The starting design was an antibody Fv modelled against a bacterial nucleotidyltransferase family protein.

Target sequence: MSIAKKNGNRGARSARGNPELARAKRILHKHLPELRERYSVKTLGVFGSYVRGEQKKKSDLDLLIEFEQTPTLLEFVHLKRHLGDLVGIPVDLVLKKTLKPHIGRYILAEVVPIA

Starting Fv: VH: QVQLPESGPRLVKPSETLSLTCSVSGESISNSKNRWTWIRQHPGKGLEWIGNIQSSGITLYSPSLKTRLTISIDTSKNQFYLRLNSATAADTAVYYCARAKLTRIGGIRSHYAMDVWGQGTTVTVSS VL: DIVMTQSPLSLPVTPGEPASISCRSSQSLLDIFGRDTLDWYLQKPGQSPQLLIYLASNRASGVPDRFSGSGSGTYFTLKISRVEAEDVGVYYCMQSVKSPRTFGQGTKVEIK

Here is the predicted structure of the unmutated complex.
């Protein structure tokens, strides 16, 4: 069977069984109004090792992001750092529209929305 | 030049819905670099930010008004709207619409300043 | 909510003299880019507010250079180097670092 879990409940089950993920999701959800107003965030979701329950101490929190208005590279880097500071875990921030078809299929299948 | 006239009933009875229209001229309301904003000013008092809407329909509301507040947009009419349910005397104010335009300093674009305001319309909530 | 406190609330001025208005915030107004997200507005008598200064120190288009803004973090100042009769009105500071956006209570500038 594939490494990726098959249903949308994967993130919800992982959040309950992964207190680090649950905490990160709660913090990001709390700040979502600011992210939408100031940084034009359209969607935000978690994927990768934290969703699959495979994270290690050094693992980045993988976030998939979409914007109403695409930021500059400098803005994107600052937002990545800000999200890491908010959750207390280094963040790897991936722009949804840059996903390649091959790996993008796997990411989209497992992503758990922040809302 | 961009103009933002407000319109709607000037007298609203208590418990009824306060409804206002902001008509945007001189610019398309679909511009994603703008936040279409409502502000009010109570008699003899300062300014209060009510909320805003993006052309996509994404809204942000003042927490104190959120349970009664709807801001909406109609891009085909180049208008955005304010609805405030269950009006009380405390809602008596001059209501302004404004364009909060994305500003830019050194390649950083995440600041919106209200650079165009409507003329304001007075709404009185009274029996 | 971030509370914005202006001082003074009333400022009688003599034309030709300098004027200064302060604005204090209950939290830092620095955004994630290190910018102070504080704007100044002027509402002249009978008019809608107009933008004077954005991001603490940047004059909006058409604003005379006698207006200047300064400050950082939680304390900000608007200065008028030589007040003119047309500068009368109510001045508001506003923060936009957090939702909801909040204004100071206003400083009424009037001729002595």
């Amino acid at each position: 069977m594939s490494i990726a879990k098959k249903n949308g409940n994967r993130g919800a089950r992982s959040a309950r069984g992964n207190p680090e993920l649950a905490r990160a999701k709660r913090i990001l959800h709390k700040h979502l109004p600011e992210l939408r107003e100031r940084y034009s965030v359209k969607t935000l979701g978690v994927f990768g090792s934290y969703v699959r329950g495979e994270q290690k101490k050094k693992s980045d929190l993988d976030l998939l992001i979409e914007f109403e208005q695409t930021p500059t590279l400098l803005e994107f880097v600052h937002l990545k750092r800000h999200l890491g500071d908010l959750v207390g875990i280094p963040v790897d921030l991936v722009l949804k529209k840059t996903l390649k078809p091959h790996i993008g299929r796997y990411i989209l299948a497992e992503v758990v929305p922040i809302a | 030049q961009v103009q933002l006239p407000e319109s709607g009933p000037r007298l609203v009875k208590p418990s009824e819905t306060l409804s206002l229209t902001c008509s945007v001229s001189g610019e398309s309301i679909s511009n994603s670099k703008n936040r279409w904003t409502w502000i009010r000013q109570h008699p003899g008092k300062g300014l209060e930010w009510i909320g805003n809407i993006q052309s996509s329909g994404i809204t942000l509301y003042s927490p104190s008004l959120k349970t009664r507040l709807t801001i909406s947009i109609d891009t085909s009419k180049n208008q955005f709207y304010l609805r405030l349910n269950s009006a009380t005397a405390a809602d008596t104010a001059v209501y302004y619409c404004a364009r909060a335009k994305l500003t830019r300093i050194g390649g950083i674009r995440s600041h919106y300043a209200m650079d165009v305001w409507g003329q304001g319309t007075t709404v009185t909530v009274s029996s | 909510d971030i509370v914005m406190t202006q001082s003074p609330l009333s400022l009688p001025v003599t034309p030709g003299e300098p004027a200064s208005i302060s604005c204090r915030s209950s939290q830092s107004l620095l955004d994630i880019f290190g910018r102070d997200t504080l704007d100044w507005y002027l509402q002249k008598p009978g008019q809608s507010p107009q933008l004077l200064i954005y991001l603490a120190s940047n004059r909006a288009s058409g604003v005379p250079d006698r207006f200047s803004g300064s400050g950082s973090g939680t304390y900000f100042t608007l200065k008028i180097s030589r007040v003119e009769a047309e500068d009368v009105g109510v001045y508001y500071c506003m923060q936009s670092v957090k939702s909801p956006r909040t204004f100071g209570q206003g400083t009424k500038v009037e001729i002595k």

Residues are numbered sequentially along each chain, not by an antibody scheme. Binder residues carry HC (heavy chain) or LC (light chain), and unprefixed residues belong to the target. All structures and effects described here are computational predictions, and real binding may differ.

The Fv sat across two helical stretches and their adjoining loops. On one, HC L60 lay against P33 and E37, LC R101 formed a salt bridge with E37, and LC D31 formed one with R38, while HC R35 hydrogen-bonded to nearby S40. On the other, HC I108 and HC R109 of CDR-H3 met L74 and E75. Between the stretches, LC I32 and LC F33 of CDR-L1 rested against Y39 and H78. Each round mutated the best design so far, the incumbent, and was judged against it.

Round 1 combined HC L102->Y and HC R109->L, both in CDR-H3, and was predicted to stabilize the complex greatly. HC R109 had formed a salt bridge with E75 and hydrogen-bonded to the T70 backbone. The leucine gave these up and packed against L74 and E75, while HC 102 only grazed Q69 as either residue. New hydrogen bonds joined the HC I108 backbone to T72 and the HC S110 backbone to E75, and HC K33 settled against Q69. A nonpolar neighbor for L74 may have seated the loop better, although neither mutation was tested alone. Both were carried forward in the new incumbent.

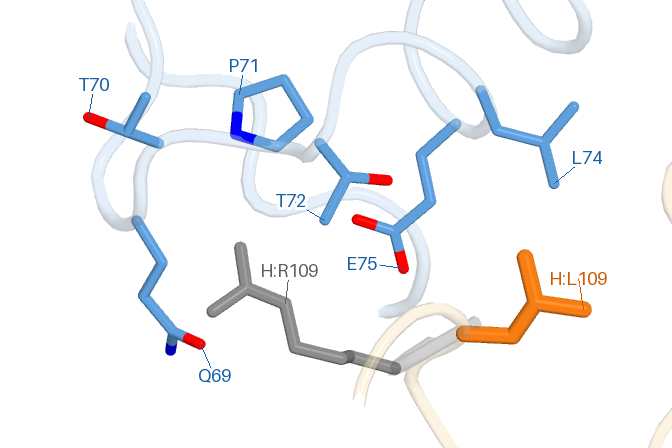
HC R109->L near T70, T72, L74 and E75, with the old side chain in gray, the new one in orange and target residues in blue. Each close-up shows one of several predicted models, with close polar atoms joined by dashes; only those that persist from model to model count as bonds in the text.

Round 2 paired HC L109->K with LC D31->Y in CDR-L1, and the predicted result was a strongly destabilized complex. The variant had no reliable pose, so its contacts could not be read. The mutations put a charge where leucine had met L74 and removed the carboxylate that had paired with R38. Either could have been responsible, and both were discarded.

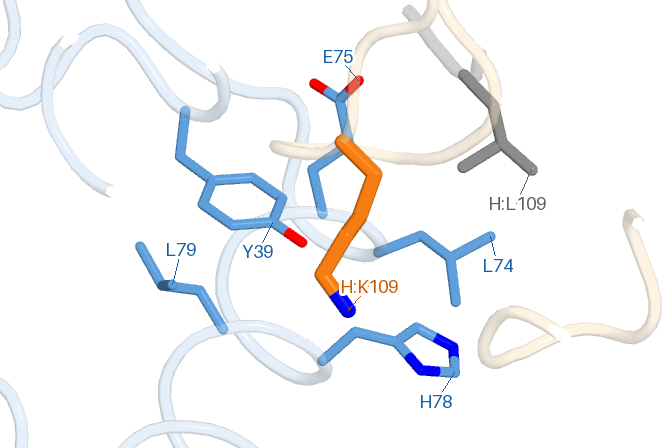
HC L109->K near L74, E75 and H78, with the variant laid onto the earlier design's pose.

In round 3, HC Q54->N in CDR-H2 was predicted to destabilize the complex. The glutamine had hydrogen-bonded to the R36 backbone, whereas asparagine, a methylene shorter, bonded to E68. Contacts with Q69 appeared, but HC R35 lost its hydrogen bonds to E37 and S40, and the LC I32 backbone lost its bond to H78. The longer amide probably helped hold the Fv in register, and it was retained.

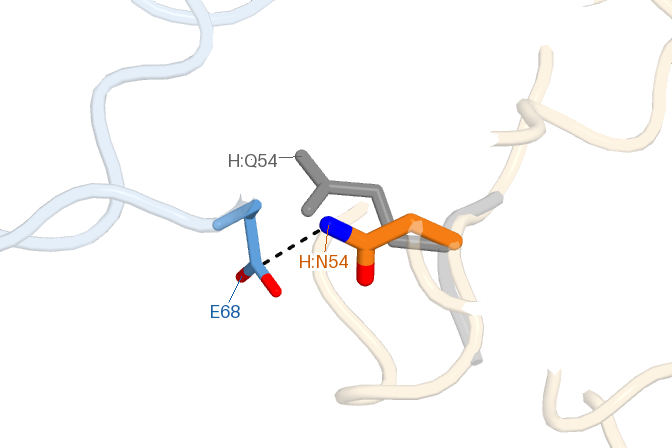
HC Q54->N beside E68, with the old binder laid onto the new pose.

Round 4 introduced LC T37->V in CDR-L1, which was also expected to destabilize the complex. Both side chains, similar in shape but differing by a hydroxyl, made only glancing contact with R38. Farther away, HC I108 lost its hydrogen bond to T72, and HC S110 lost its bonds to E75, though the HC L109 backbone gained one. The local contacts did not explain these shifts. Threonine stayed.

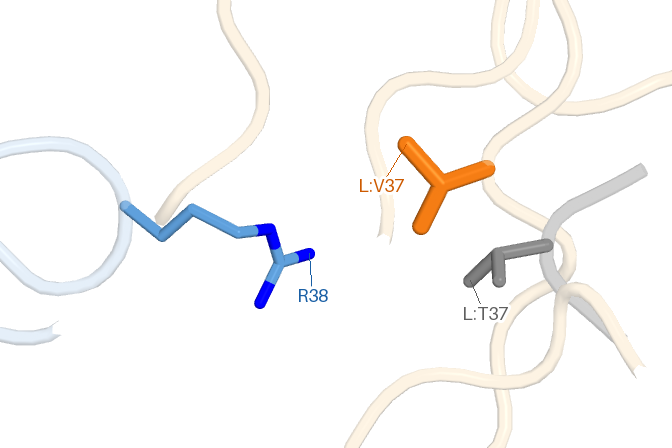
LC T37->V beside R38.

Round 5 brought together HC R35->H in CDR-H1 and LC D31->W, for a large predicted loss of stability. No dependable pose emerged. In the incumbent, HC R35 lay against E37 and hydrogen-bonded to its backbone and to S40, a span that histidine would probably struggle to cover. Tryptophan, however, also removed the acidic partner of R38, so the cause remained ambiguous. Neither mutation was kept.

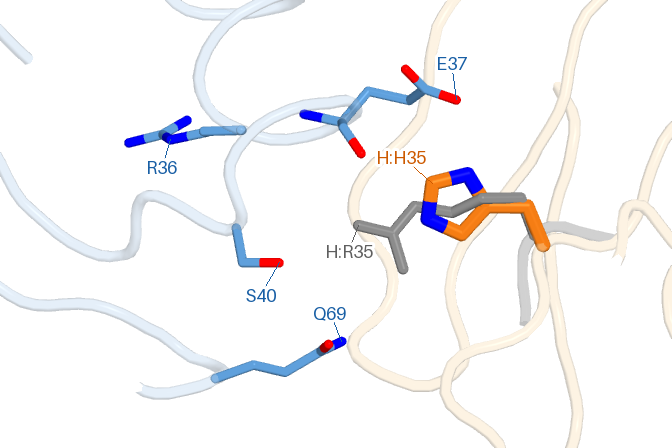
HC R35->H near E37 and S40, with the variant laid onto the earlier design's pose.

Round 6 made two CDR-H2 mutations, HC S56->T and HC L60->E, which together were predicted to destabilize the complex severely. The variant could not be placed with confidence. HC S56 had merely brushed E68, but HC L60 had covered P33 and E37. Glutamate there would replace a nonpolar contact with a negative charge beside an acidic helix, a plausible but unisolated cause. The incumbent stood.

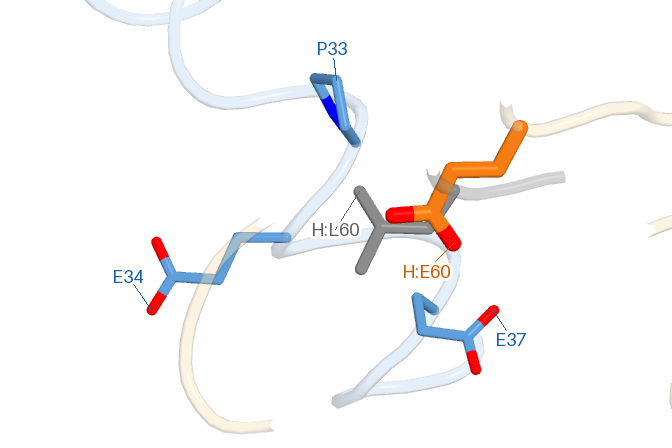
HC L60->E near P33, E34 and E37.

In round 7, HC L60->N accompanied LC I32->V, and the complex was predicted to be less stable. The asparagine still touched P33 and formed hydrogen bonds to its backbone and to E37. The valine kept the isoleucine's contacts with Y39 and H82 and its backbone bond to H78, but no longer packed against H78 or L79. HC H111 gained a bond to R38, while HC I108 lost its bond to T72 and the HC S110 side chain its bond to E75. The new polar contacts apparently did not make up for these losses, and the pair was dropped.

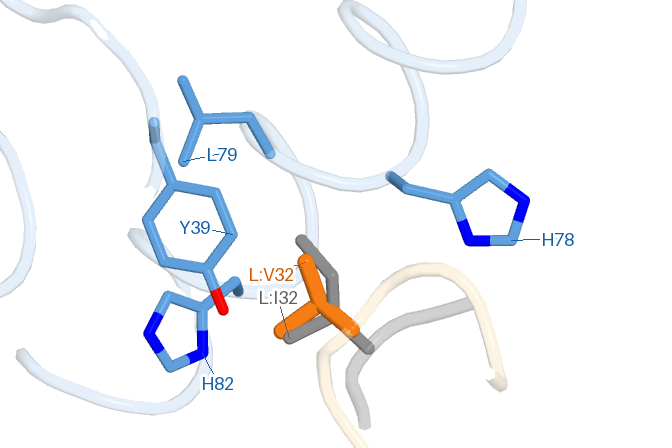
LC I32->V among Y39, H78, L79 and H82.

Round 8 tested HC R104->Y in CDR-H3, which was predicted to destabilize the complex. In the incumbent, this arginine lay against T72 and formed a salt bridge with E75, whereas tyrosine found no lasting contact with the target. The backbone bonds from HC I108 and HC S110 also disappeared, although HC R35 gained a salt bridge with E37. The arginine, which was kept, thus seemed both to complement E75 and to brace the loop.

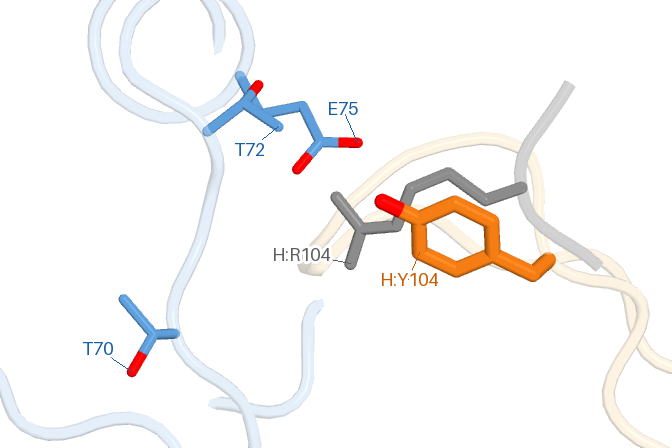
HC R104->Y near T70, T72 and E75.

Round 9 combined HC L60->F with LC I32->Y, and a marked destabilization was predicted. The model gave no trustworthy pose. Both aliphatic residues had already fitted against helical surfaces, HC L60 at P33 and LC I32 among Y39, H78, L79 and H82. Rigid rings may have been too bulky at either site or both, and neither was adopted.

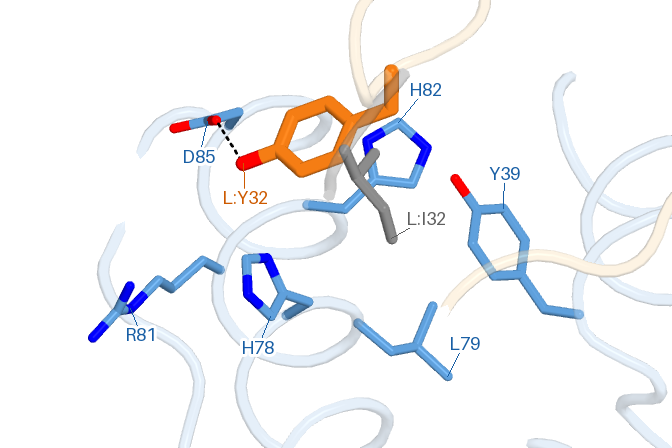
LC I32->Y near Y39, H78, L79 and H82.

For round 10, the mutation was LC R101->Y in CDR-L3, and the prediction was a less stable complex. The arginine had formed salt bridges with E34 and E37, while tyrosine only rested against E37. HC R35 lost its bond to S40, and the CDR-H3 backbone lost its bonds to T72 and E75. This acidic helix face appeared to prefer a positive charge to an aromatic ring, so arginine remained.

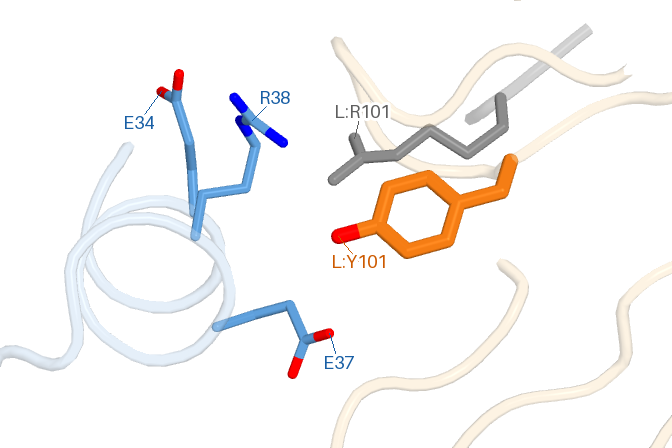
LC R101->Y near E34, E37 and R38.

Round 11 joined HC S56->Y to HC L109->V and was predicted to destabilize the complex substantially. The tyrosine packed against E68, which serine had hardly reached. The valine bonded to E75 through its backbone but lacked the leucine's packing against L74 and E75. HC I108 also came away from L74, LC I32 stopped packing against H78, and HC R35 exchanged its bond to S40 for one to the R36 backbone. Valine may have been too short, or tyrosine may have displaced the Fv. Both were set aside.

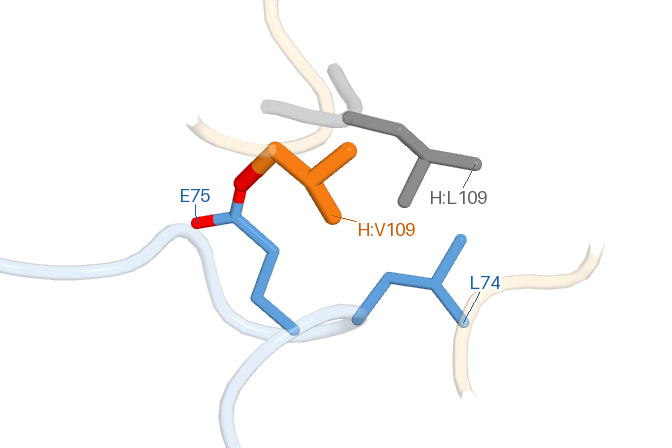
HC L109->V beside L74 and E75.

In round 12, HC R35->Y alone was predicted to destabilize the complex sharply. As with the histidine variant of round 5, no credible pose was found, but here the loss could be assigned to this position. The long, flexible, positively charged arginine probably reached both the E37 backbone and S40 in a way that a ring could not. It was retained.

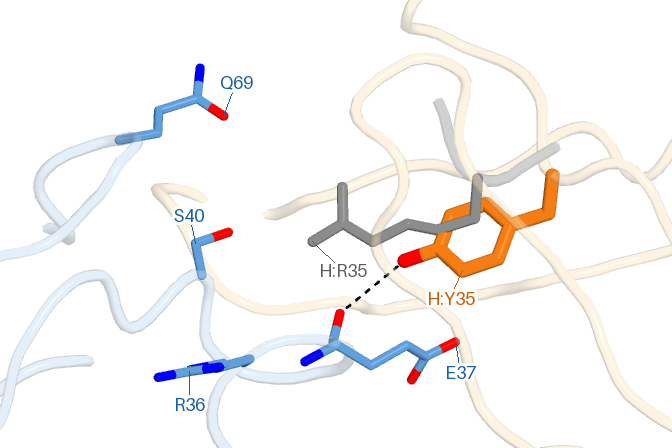
HC R35->Y near R36, E37, S40 and Q69.

Round 13 introduced HC Y112->R in CDR-H3, which was predicted to stabilize the complex. The tyrosine had only skimmed R38, S40 and Q69, whereas the arginine hydrogen-bonded to Q69. A flexible donor seemed to suit this polar patch, turning loose proximity into a defined contact. The variant became the incumbent.

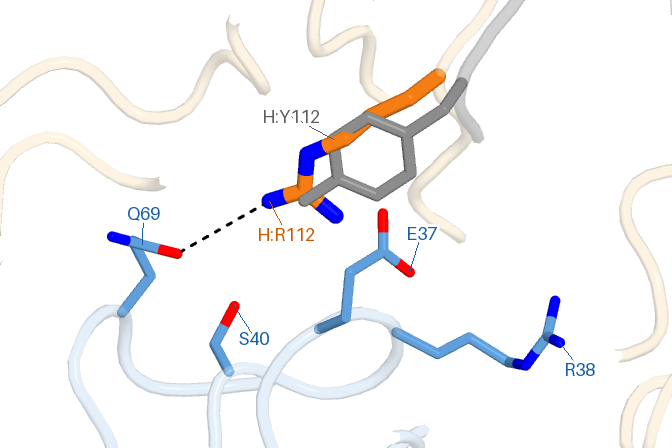
HC Y112->R near R38, S40 and Q69.

Round 14 tested HC I108->L in CDR-H3, and predicted stability was essentially unchanged. The leucine preserved the backbone hydrogen bond to T72 but lost the isoleucine's packing against L74. That side-chain contact was perhaps dispensable with HC L109 alongside. With no clear gain, isoleucine stayed.

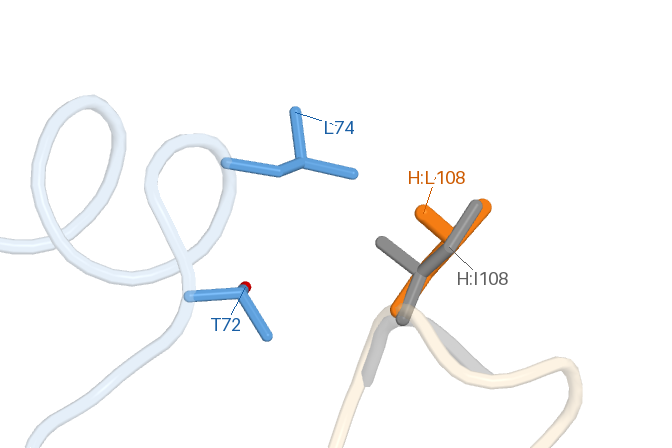
HC I108->L beside T72 and L74.

The best design was therefore that of round 13, carrying HC L102->Y, HC R109->L and HC Y112->R. Its interface was modelled with confidence, and its complex was predicted to be far more stable than the starting one.

Final Fv: VH: QVQLPESGPRLVKPSETLSLTCSVSGESISNSKNRWTWIRQHPGKGLEWIGNIQSSGITLYSPSLKTRLTISIDTSKNQFYLRLNSATAADTAVYYCARAKYTRIGGILSHRAMDVWGQGTTVTVSS VL: DIVMTQSPLSLPVTPGEPASISCRSSQSLLDIFGRDTLDWYLQKPGQSPQLLIYLASNRASGVPDRFSGSGSGTYFTLKISRVEAEDVGVYYCMQSVKSPRTFGQGTKVEIK

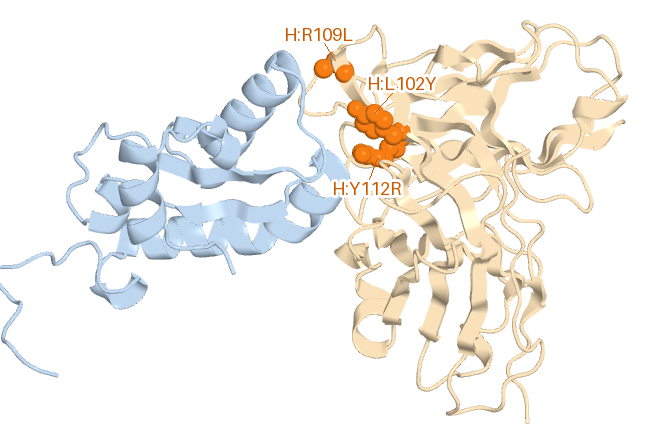
The whole final complex, with the target in pale blue, the binder in pale orange and side chains that differ from the start as orange spheres.

For this target, the predictions favored long polar side chains at the acidic and polar sites: arginine at HC 35 for the E37 backbone and S40, at LC 101 for E37, at HC 104 for E75 and at HC 112 for Q69, with glutamine at HC 54 reaching the R36 backbone. They also favored a CDR-H3 conformation whose backbone bonded to T72 and E75. On the less certain evidence of paired mutations, the nonpolar surfaces preferred medium-sized aliphatic residues: leucine at HC 109 for L74, leucine at HC 60 for P33, and isoleucine at LC 32, beside LC F33, for Y39, H78 and H82. The predictions argued against rings in place of the arginines at HC 35, HC 104 and LC 101, a shorter amide at HC 54, and valine at LC 37. More tentatively, they disfavored shrinking, enlarging or charging those aliphatic residues, and placing aromatics at LC 31.